The binder covers a broad surface, made of helices, loops and a short strand, on a LuxR-family two-component transcriptional regulator from the Terrabacteria group. The binder is a 63-residue miniprotein with one helix and a small β-sheet.

Target sequence: MGDAGPIRILLVDDQELFRGGVRVALEAQPDFAVVGEAANGREALRLIDELGPDVVLLDIRMPVLDGVETVRAIFGAGADGATADASASAPGARPDGEVGSSASGAISRKPRVIMLTTFALDRAAATAIRLGASGFLLKDATPSFLAEAIRTVHAGNTVLAPDELSQLFSADVQRAAPTPAPEIFRQLSVRERAVFFAVAQGATNAEVAERQFISESTVKGHVSSILSKLQLRDRVQLVVFAHDHRLTEDRV

Starting binder: SIEEEIRRMLRILDRAVDFFRDKLPDPDDRIVVMAEKDGYRYTLSASVDEDGDPIVEFKVKKL

Folding the sequences together gives this model.
């Protein structure tokens, strides 16, 4: 039985018709509550402080205060994520008078913010995420996709819509065909290749260790050696490498 | 095809991990790339385990 209260959502968009449509779609979800609406970033900041929403859907293009500047105001001056609770465990040596209203804000929990836009705003998306936003989606997302993104963000994840980010990273990322395995792959030992294929298929170090009857420490050593030999940054790039070269299973 | 979309989204996930890896406000946040295409929902994620080792997961759900 799900006893948690609904996810409390604030809608921020200057276009009443779009905002009304989104409200209806979100309120159809039994686990959501739309607790307020704002037409610009300044009003949004006031309602965030007043209502304490869990998730804010925030339009990038707005009058008065745009979406990126709104994210900056929500997260920027506070630059620390440690203000999420009322725990005043850090003994604050306040140098002078205190900032009464903003002192109350120092204990406020910050919302998760999903940016919505009509068009891809590649640098704006990156800036907003770096400032603290938890997602970036197009306004034409289906109601079900938007609902799932809200749940994912509420669970503590950062959600990225790939089409909006492709322009930031390169069009070739979307179209790359598999290529033959590079010669450097032949430098892997038999054991290293077995570990490589298991990891490429999504196995954790613990799962590889269990399947191959070796310690997790030994698996970590093999993964490190594979990454070094293939000149890959980390396990994510190992999985990408495997798919790019059709090396997702060991052909016997 | 599903394989082509997974490959594309893995490359996007890789670039996102590289771009955001020391810039997320919470270093424990999972990076998730989600898309819907041709009746499928794709969810690819990168997170860290308790030892700080990266974990890659991908899931395809027919809608």
């Amino acid at each position: 039985m799900g006893d948690a209260g609904p996810i409390r959502i604030l809608l921020v968009d200057d276009q009443e018709l779009f905002r009304g449509g989104v409200r209806v779609a979100l309120e159809a979800q039994p686990d959501f509550a739309v607790v307020g609406e704002a037409a610009n970033g300044r009003e949004a900041l006031r309602l965030i402080d007043e209502l304490g929403p869990d998730v804010v859907l925030l339009d990038i293009r707005m009058p008065v205060l745009d979406g990126v500047e709104t994210v900056r105001a929500i997260f920027g001056a506070g630059a620390d994520g440690a203000t999420a609770d009322a725990s005043a465990s850090a003994p604050g040596a306040r140098p002078d008078g205190e900032v009464g209203s903003s002192a109350s804000g120092a204990i406020s929990r910050k919302p998760r913010v999903i940016m919505l836009t009509t068009f891809a705003l590649d640098r704006a998306a990156a800036t907003a995420i770096r400032l603290g936003a938890s997602g970036f989606l197009l306004k034409d997302a289906t109601p079900s996709f938007l609902a799932e993104a809200i749940r994912t963000v509420h669970a503590g994840n950062t959600v990225l819509a790939p089409d909006e980010l492709s322009q930031l990273f390169s069009a070739d990322v979307q179209r790359a065909a598999p290529t033959p395995a590079p010669e450097i792959f032949r430098q892997l030992s038999v054991r290293e290749r077995a570990v490589f294929f298991a990891v490429a298929q999504g196995a954790t170090n613990a799962e590889v260790a269990e399947r191959q009857f070796i310690s997790e420490s030994t698996v970590k050593g093999h993964v490190s050696s594979i990454l070094s030999k293939l000149q890959l940054r980390d396990r994510v790039q190992l999985v990408v490498f495997a798919h790019d070269h059709r090396l997702t299973e060991d052909r016997v | 095809s599903i394989e082509e979309e997974i490959r594309r989204m893995l490359r996007i996930l890789d670039r996102a991990v590289d771009f955001f890896r020391d810039k997320l406000p919470d270093p424990d946040d999972r990076i998730v790339v989600m898309a819907e295409k041709d009746g499928y929902r794709y969810t690819l994620s990168a997170s860290v385990d308790e030892d700080g080792d990266p974990i890659v997961e991908f899931k395809v759900k027919k809608l």

All structures and binding effects described here come from computation, not measurement. Each candidate carries mutations in the template, meaning the best binder so far, and is compared with it.

## Candidate 1: positions 9 and 36

Binder M9, in the helix, rests on target P162. Binder E36, in the first strand, hydrogen-bonds to target T142 and lies against F145. Is M9→N + E36→I an improvement or a regression?

Prediction: Neither; it performs on par, so the template stays. Both new residues keep the packing, but the hydrogen bond to target T142 goes, suggesting that it is dispensable.

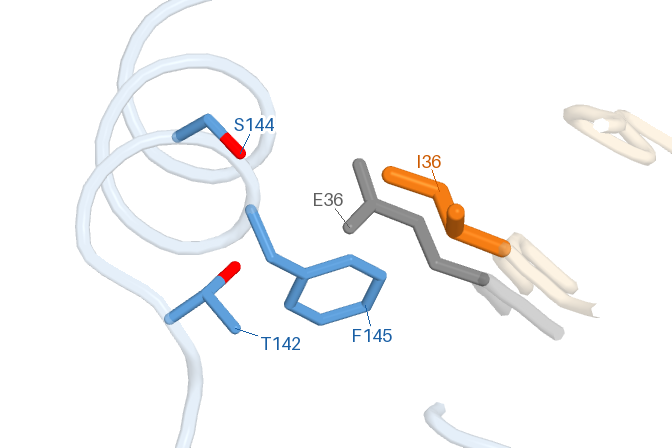
E36→I beside target T142, S144 and F145, with the old side chain gray, the new one orange and target residues blue. These views use one predicted model apiece and draw its polar contacts as dashes; only those that persist from model to model count as bonds in the text.

## Candidate 2: positions 12 and 29

In the helix, I12 touches target P162, F169 and V173, while loop residue D29 forms a salt bridge with target R112. Does I12→L + D29→Q make the binder bind better?

Prediction: Yes, modelled binding goes up, and this becomes the template. L12 trades target F169 for L165 and S166, and binder A16 and V33 also reach L165. Q29 swaps the salt bridge for hydrogen bonds to target T158 and the G156 backbone. Leucine's shape may seat the helix better, but either mutation could be responsible.

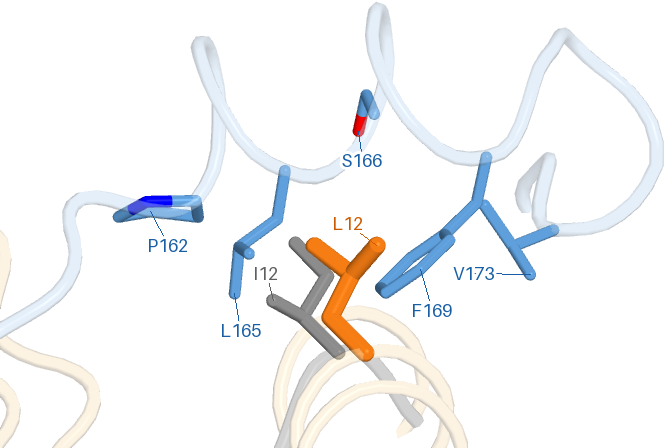
I12→L among target P162, L165, S166, F169 and V173.

## Candidate 3: positions 9 and 36

Binder M9 still contacts target P162, and E36 contacts target T142 and F145. How does M9→K + E36→P change affinity?

Prediction: It probably lowers it sharply, and the pair is dropped. The complex cannot be modelled with confidence. Since candidate 1 tolerates changes at both positions, the new residues are the suspects: proline lacks a backbone NH and can disrupt a strand, while lysine brings charge to a nonpolar contact.

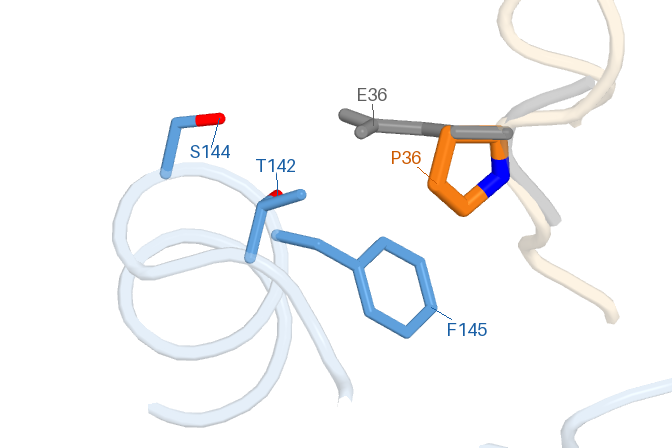
E36→P near target T142, S144 and F145.

## Candidate 4: position 8

Helix residue R8 pairs with target D163 and hydrogen-bonds to S166, but sits near the target's positively charged R175. Is R8→Y a step forward or back?

Prediction: A step forward, giving a new template. Y8 lies against target V173, Q174 and R175. Removing the repulsion and adding a broad ring apparently outweigh the lost polar bonds.

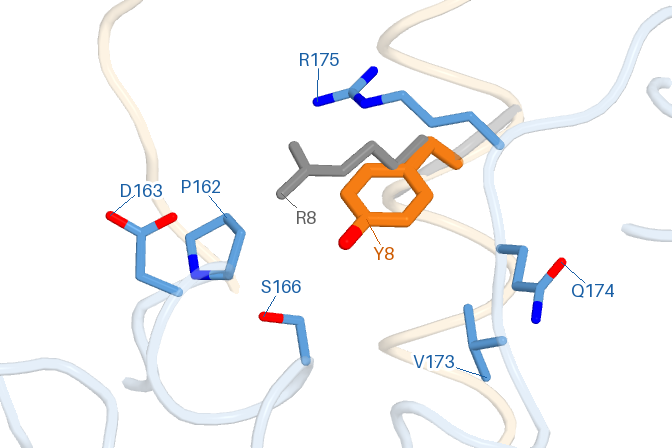
R8→Y with target D163, S166, V173, Q174 and R175.

## Candidate 5: positions 51 and 53

Loop residue D51 makes a salt bridge with target K220, which D53, in the third strand, only grazes. Does D51→W + D53→Y help binding?

Prediction: No, it is expected to bind worse and is set aside. Y53 packs against target K220, but W51 merely brushes E216. Aromatic bulk seems a poor substitute for negative charge beside this lysine.

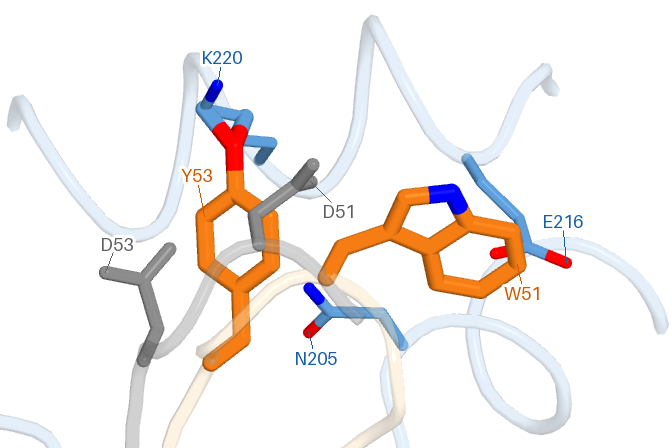
D51→W + D53→Y near target N205, E216 and K220.

## Candidate 6: position 16

The small helix residue A16 sits against target L165. What does A16→R do to affinity?

Prediction: It probably lowers it greatly, so alanine stays. R16 loses target L165 and hardly reaches F169, and binder Q29 and V32 lose contacts with the target strand. A long, charged side chain likely cannot fit this snug hydrophobic spot.

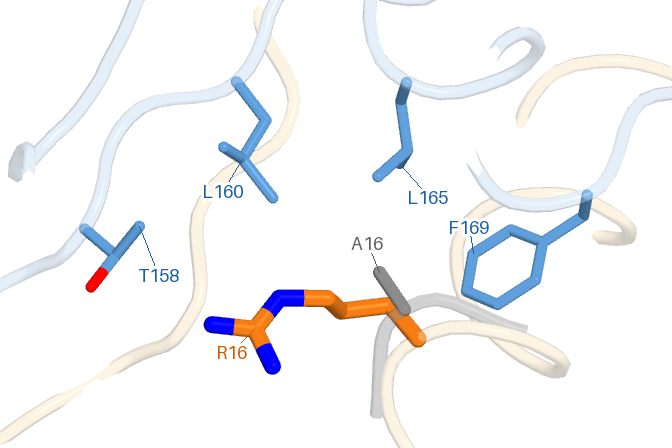
A16→R with target T158, L160, L165 and F169.

## Candidate 7: positions 8 and 15

Binder Y8 covers target V173, Q174 and R175. Further along the helix, R15 touches target F169 and V173 and pairs with D172. Does Y8→F + R15→F count as an improvement or a regression?

Prediction: Neither, and the template is unchanged. F8 retains only target R175, while F15 gives up the salt bridge and packs against target L168 and F169. New hydrophobic contact may offset the losses.

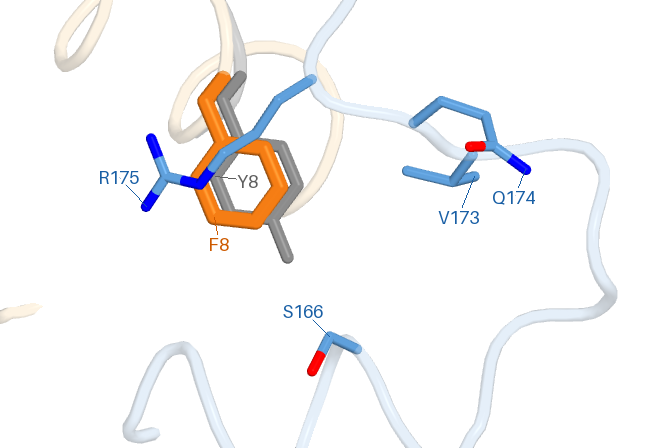
Y8→F beside target S166, V173, Q174 and R175.

## Candidate 8: positions 5 and 6

Early in the helix, E5 forms a salt bridge with target R175, and I6 skims target H243. Does E5→Q + I6→N strengthen binding?

Prediction: No, computed binding weakens, and neither is kept. Q5 holds target R175 through a hydrogen bond alone, and N6 has no lasting target contact. The lost charge pair could explain this, as could asparagine's poor fit to helices.

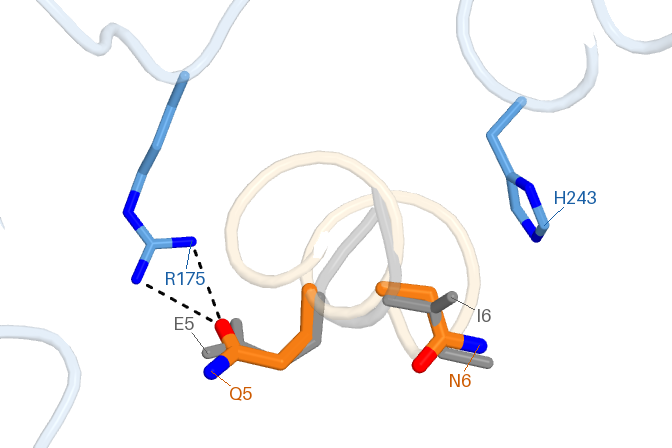
E5→Q + I6→N near target R175 and H243.

## Candidate 9: positions 34 and 57

In the first strand, M34 touches target F145, E148 and V159, and its backbone pairs with target L160. E57, in the third strand, is in faint contact with target G202 and T204. How does M34→Y + E57→D affect affinity?

Prediction: It probably leaves it unchanged, so the template stands. Y34 keeps the backbone pairing and most of the packing, exchanging target V159 for a hydrogen bond to T152. D57 makes no persistent contact. Position 34 appears to have room for a ring.

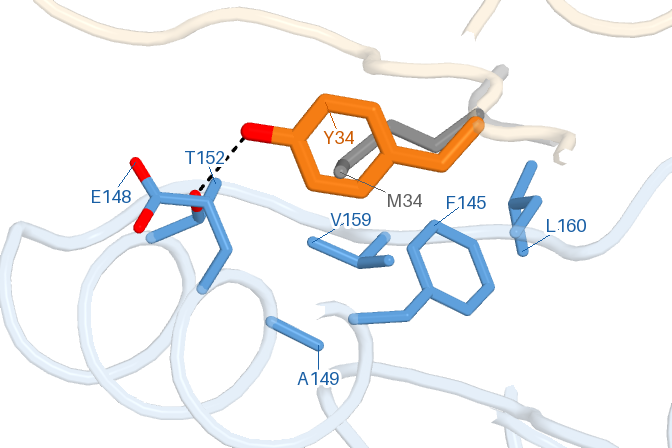
M34→Y with target F145, E148, T152, V159 and L160.

## Candidate 10: position 8

The ring of binder Y8 spans target V173, Q174 and R175. Is Y8→A a gain or a loss?

Prediction: A loss, so tyrosine remains. A8 reaches only target R175, and binder R7 and R15 lose polar bonds to the target. Alanine also avoids the original arginine's repulsion, so tyrosine's bulk probably contributes in its own right, perhaps by steadying this target loop.

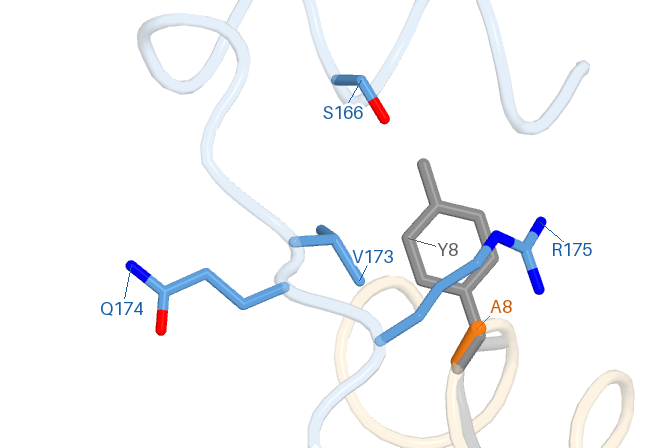
Y8→A beside target S166, V173, Q174 and R175.

## Candidate 11: positions 19 and 36

Helix residue F19 lies against target R130 and F169, and binder E36 contacts target T142 and F145. Does F19→E + E36→D give tighter binding?

Prediction: Yes, modelled binding improves, and both mutations enter the template. E19 forms a salt bridge with target R130 while still touching F169, and binder F20 now meets R130 too. D36 keeps target F145 but loses T142. The charge pair is a plausible cause, though it is not tested alone.

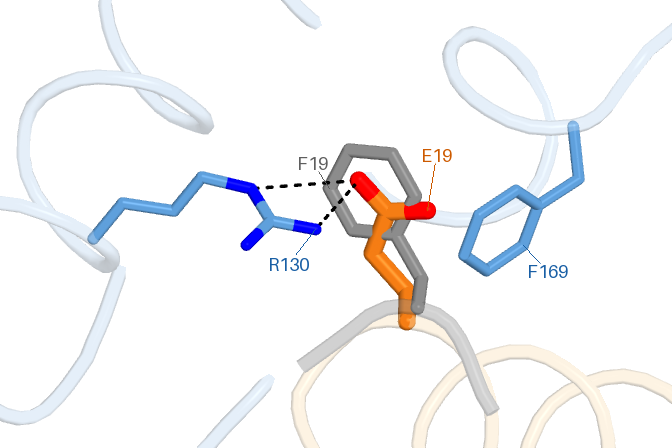
F19→E with target R130 and F169.

## Candidate 12: positions 14 and 55

In the helix, D14 pairs with target R233 and touches V236. I55, in the third strand, has no regular target partner. Which way does D14→E + I55→Q move affinity?

Prediction: Probably up, making this the template. The longer E14 keeps both contacts, adds target V240 and hydrogen-bonds to Q237. Q55 packs against and hydrogen-bonds to target R235. Either could tighten the hold on this target helix.

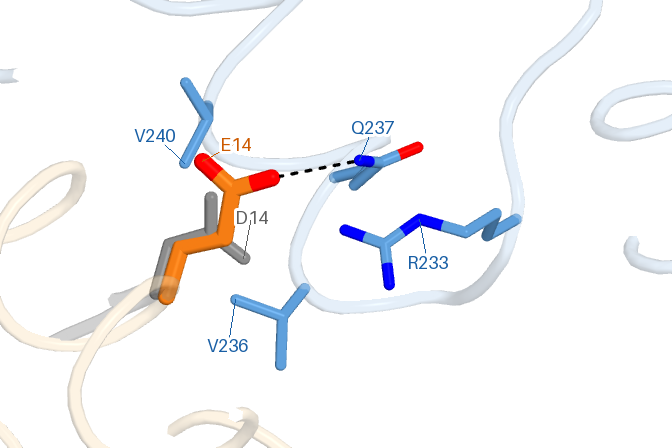
D14→E among target R233, V236, Q237 and V240.

## Candidate 13: positions 14 and 35

Binder E14 engages target R233, V236, Q237 and V240, while A35, in the first strand, rests on target P162. Is E14→D + A35→G better or worse?

Prediction: About equal, so the template is retained. D14 keeps target R233 and V236 but sits near the like-charged D234, and G35 scarcely touches the target. This hints that Q55 matters more than E14 in candidate 12, although the glycine clouds the comparison.

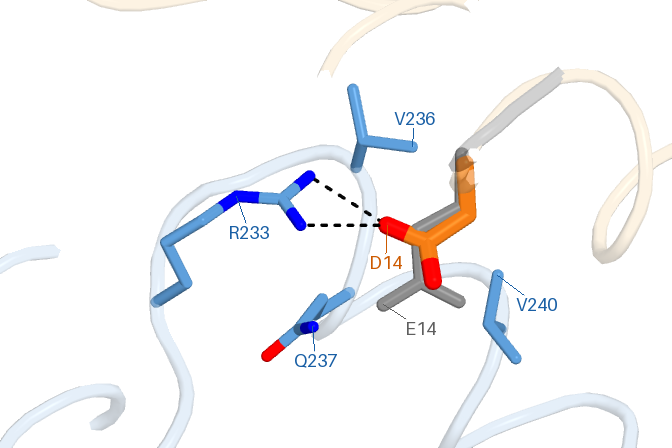
E14→D among target R233, V236, Q237 and V240.

## Candidate 14: positions 20 and 28

Helix residue F20 nestles among target A126, I129, R130, L160 and L168. Loop residue D28 just brushes target N157. Does F20→Y + D28→G improve binding?

Prediction: No, it is expected to bind worse and is discarded. Y20 keeps only target I129 and L160, and G28 has no stable contact. A hydroxyl probably suits this largely nonpolar pocket poorly, though glycine may also loosen the binder's loop.

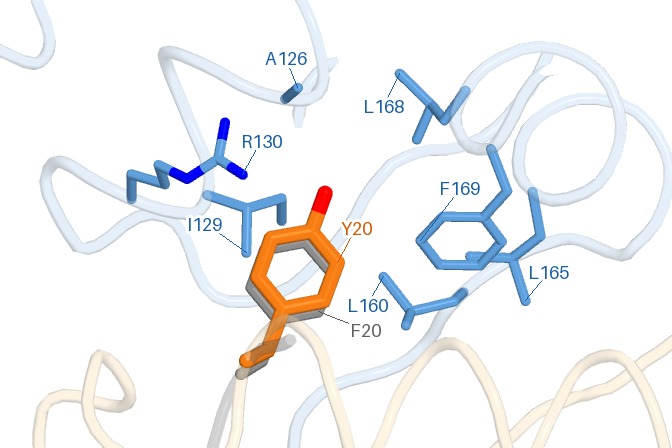
F20→Y with target A126, I129, R130, L160 and L168.

## Candidate 15: positions 29 and 53

In this template, Q29 only skims target G156 and N157, and binder D53 has no consistent target contact. How does Q29→Y + D53→Q alter affinity?

Prediction: It probably lowers it a great deal, and the template stays. Y29 packs against target T158, Q53 remains unengaged, and binder E19 and K23 lose contacts around target I129, R130 and A133. The ring may displace the neighboring helix end, but the contacts do not explain so large a drop.

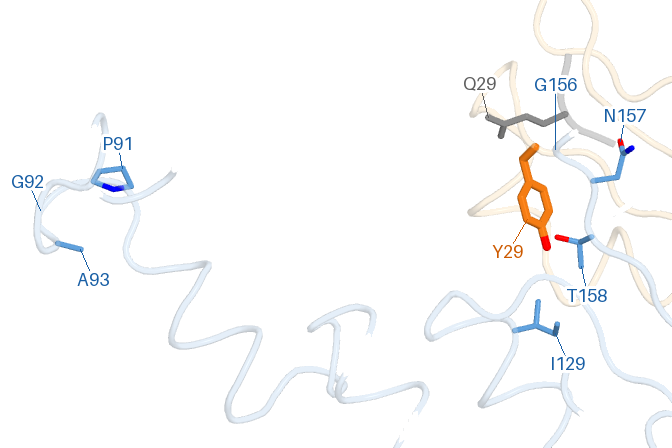
Q29→Y near target I129, G156, N157 and T158.

## What this target wants

The best design is candidate 12, carrying R8→Y + I12→L + D14→E + F19→E + D29→Q + E36→D + I55→Q. It is predicted to bind far better than the starting binder, with a confidently modelled interface.

Final binder: SIEEEIRYMLRLLERAVDEFRDKLPDPDQRIVVMADKDGYRYTLSASVDEDGDPQVEFKVKKL

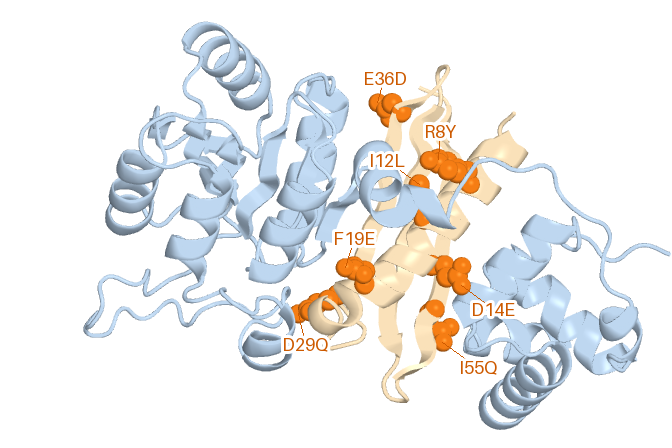
The final complex, with the target pale blue, the binder pale orange and side chains that differ from the start as orange spheres.

The predictions favor a hydrophobic helix face: leucine at binder position 12 and a small alanine at 16 against target L165, phenylalanine at 20 beside target I129 and L160, and an aromatic ring at 8 against the target loop around R175. Binder R30, V32 and M34 pair through their backbones with target T158 and L160, while binder L10 and V56 cover target V239.

Around that core, the favored design places acids at binder positions 5, 14, 19 and 51, facing target R175, R233, R130 and K220, and glutamine at 55 against target R235. Positions 9, 34 and 36 tolerate some variety.

The predictions argue most clearly against arginine at 16, and against arginine or alanine at 8. From paired mutations, they also caution against proline at 36 with lysine at 9, tyrosine at 20 or 29, and removing the acids at 5, 51 or 53.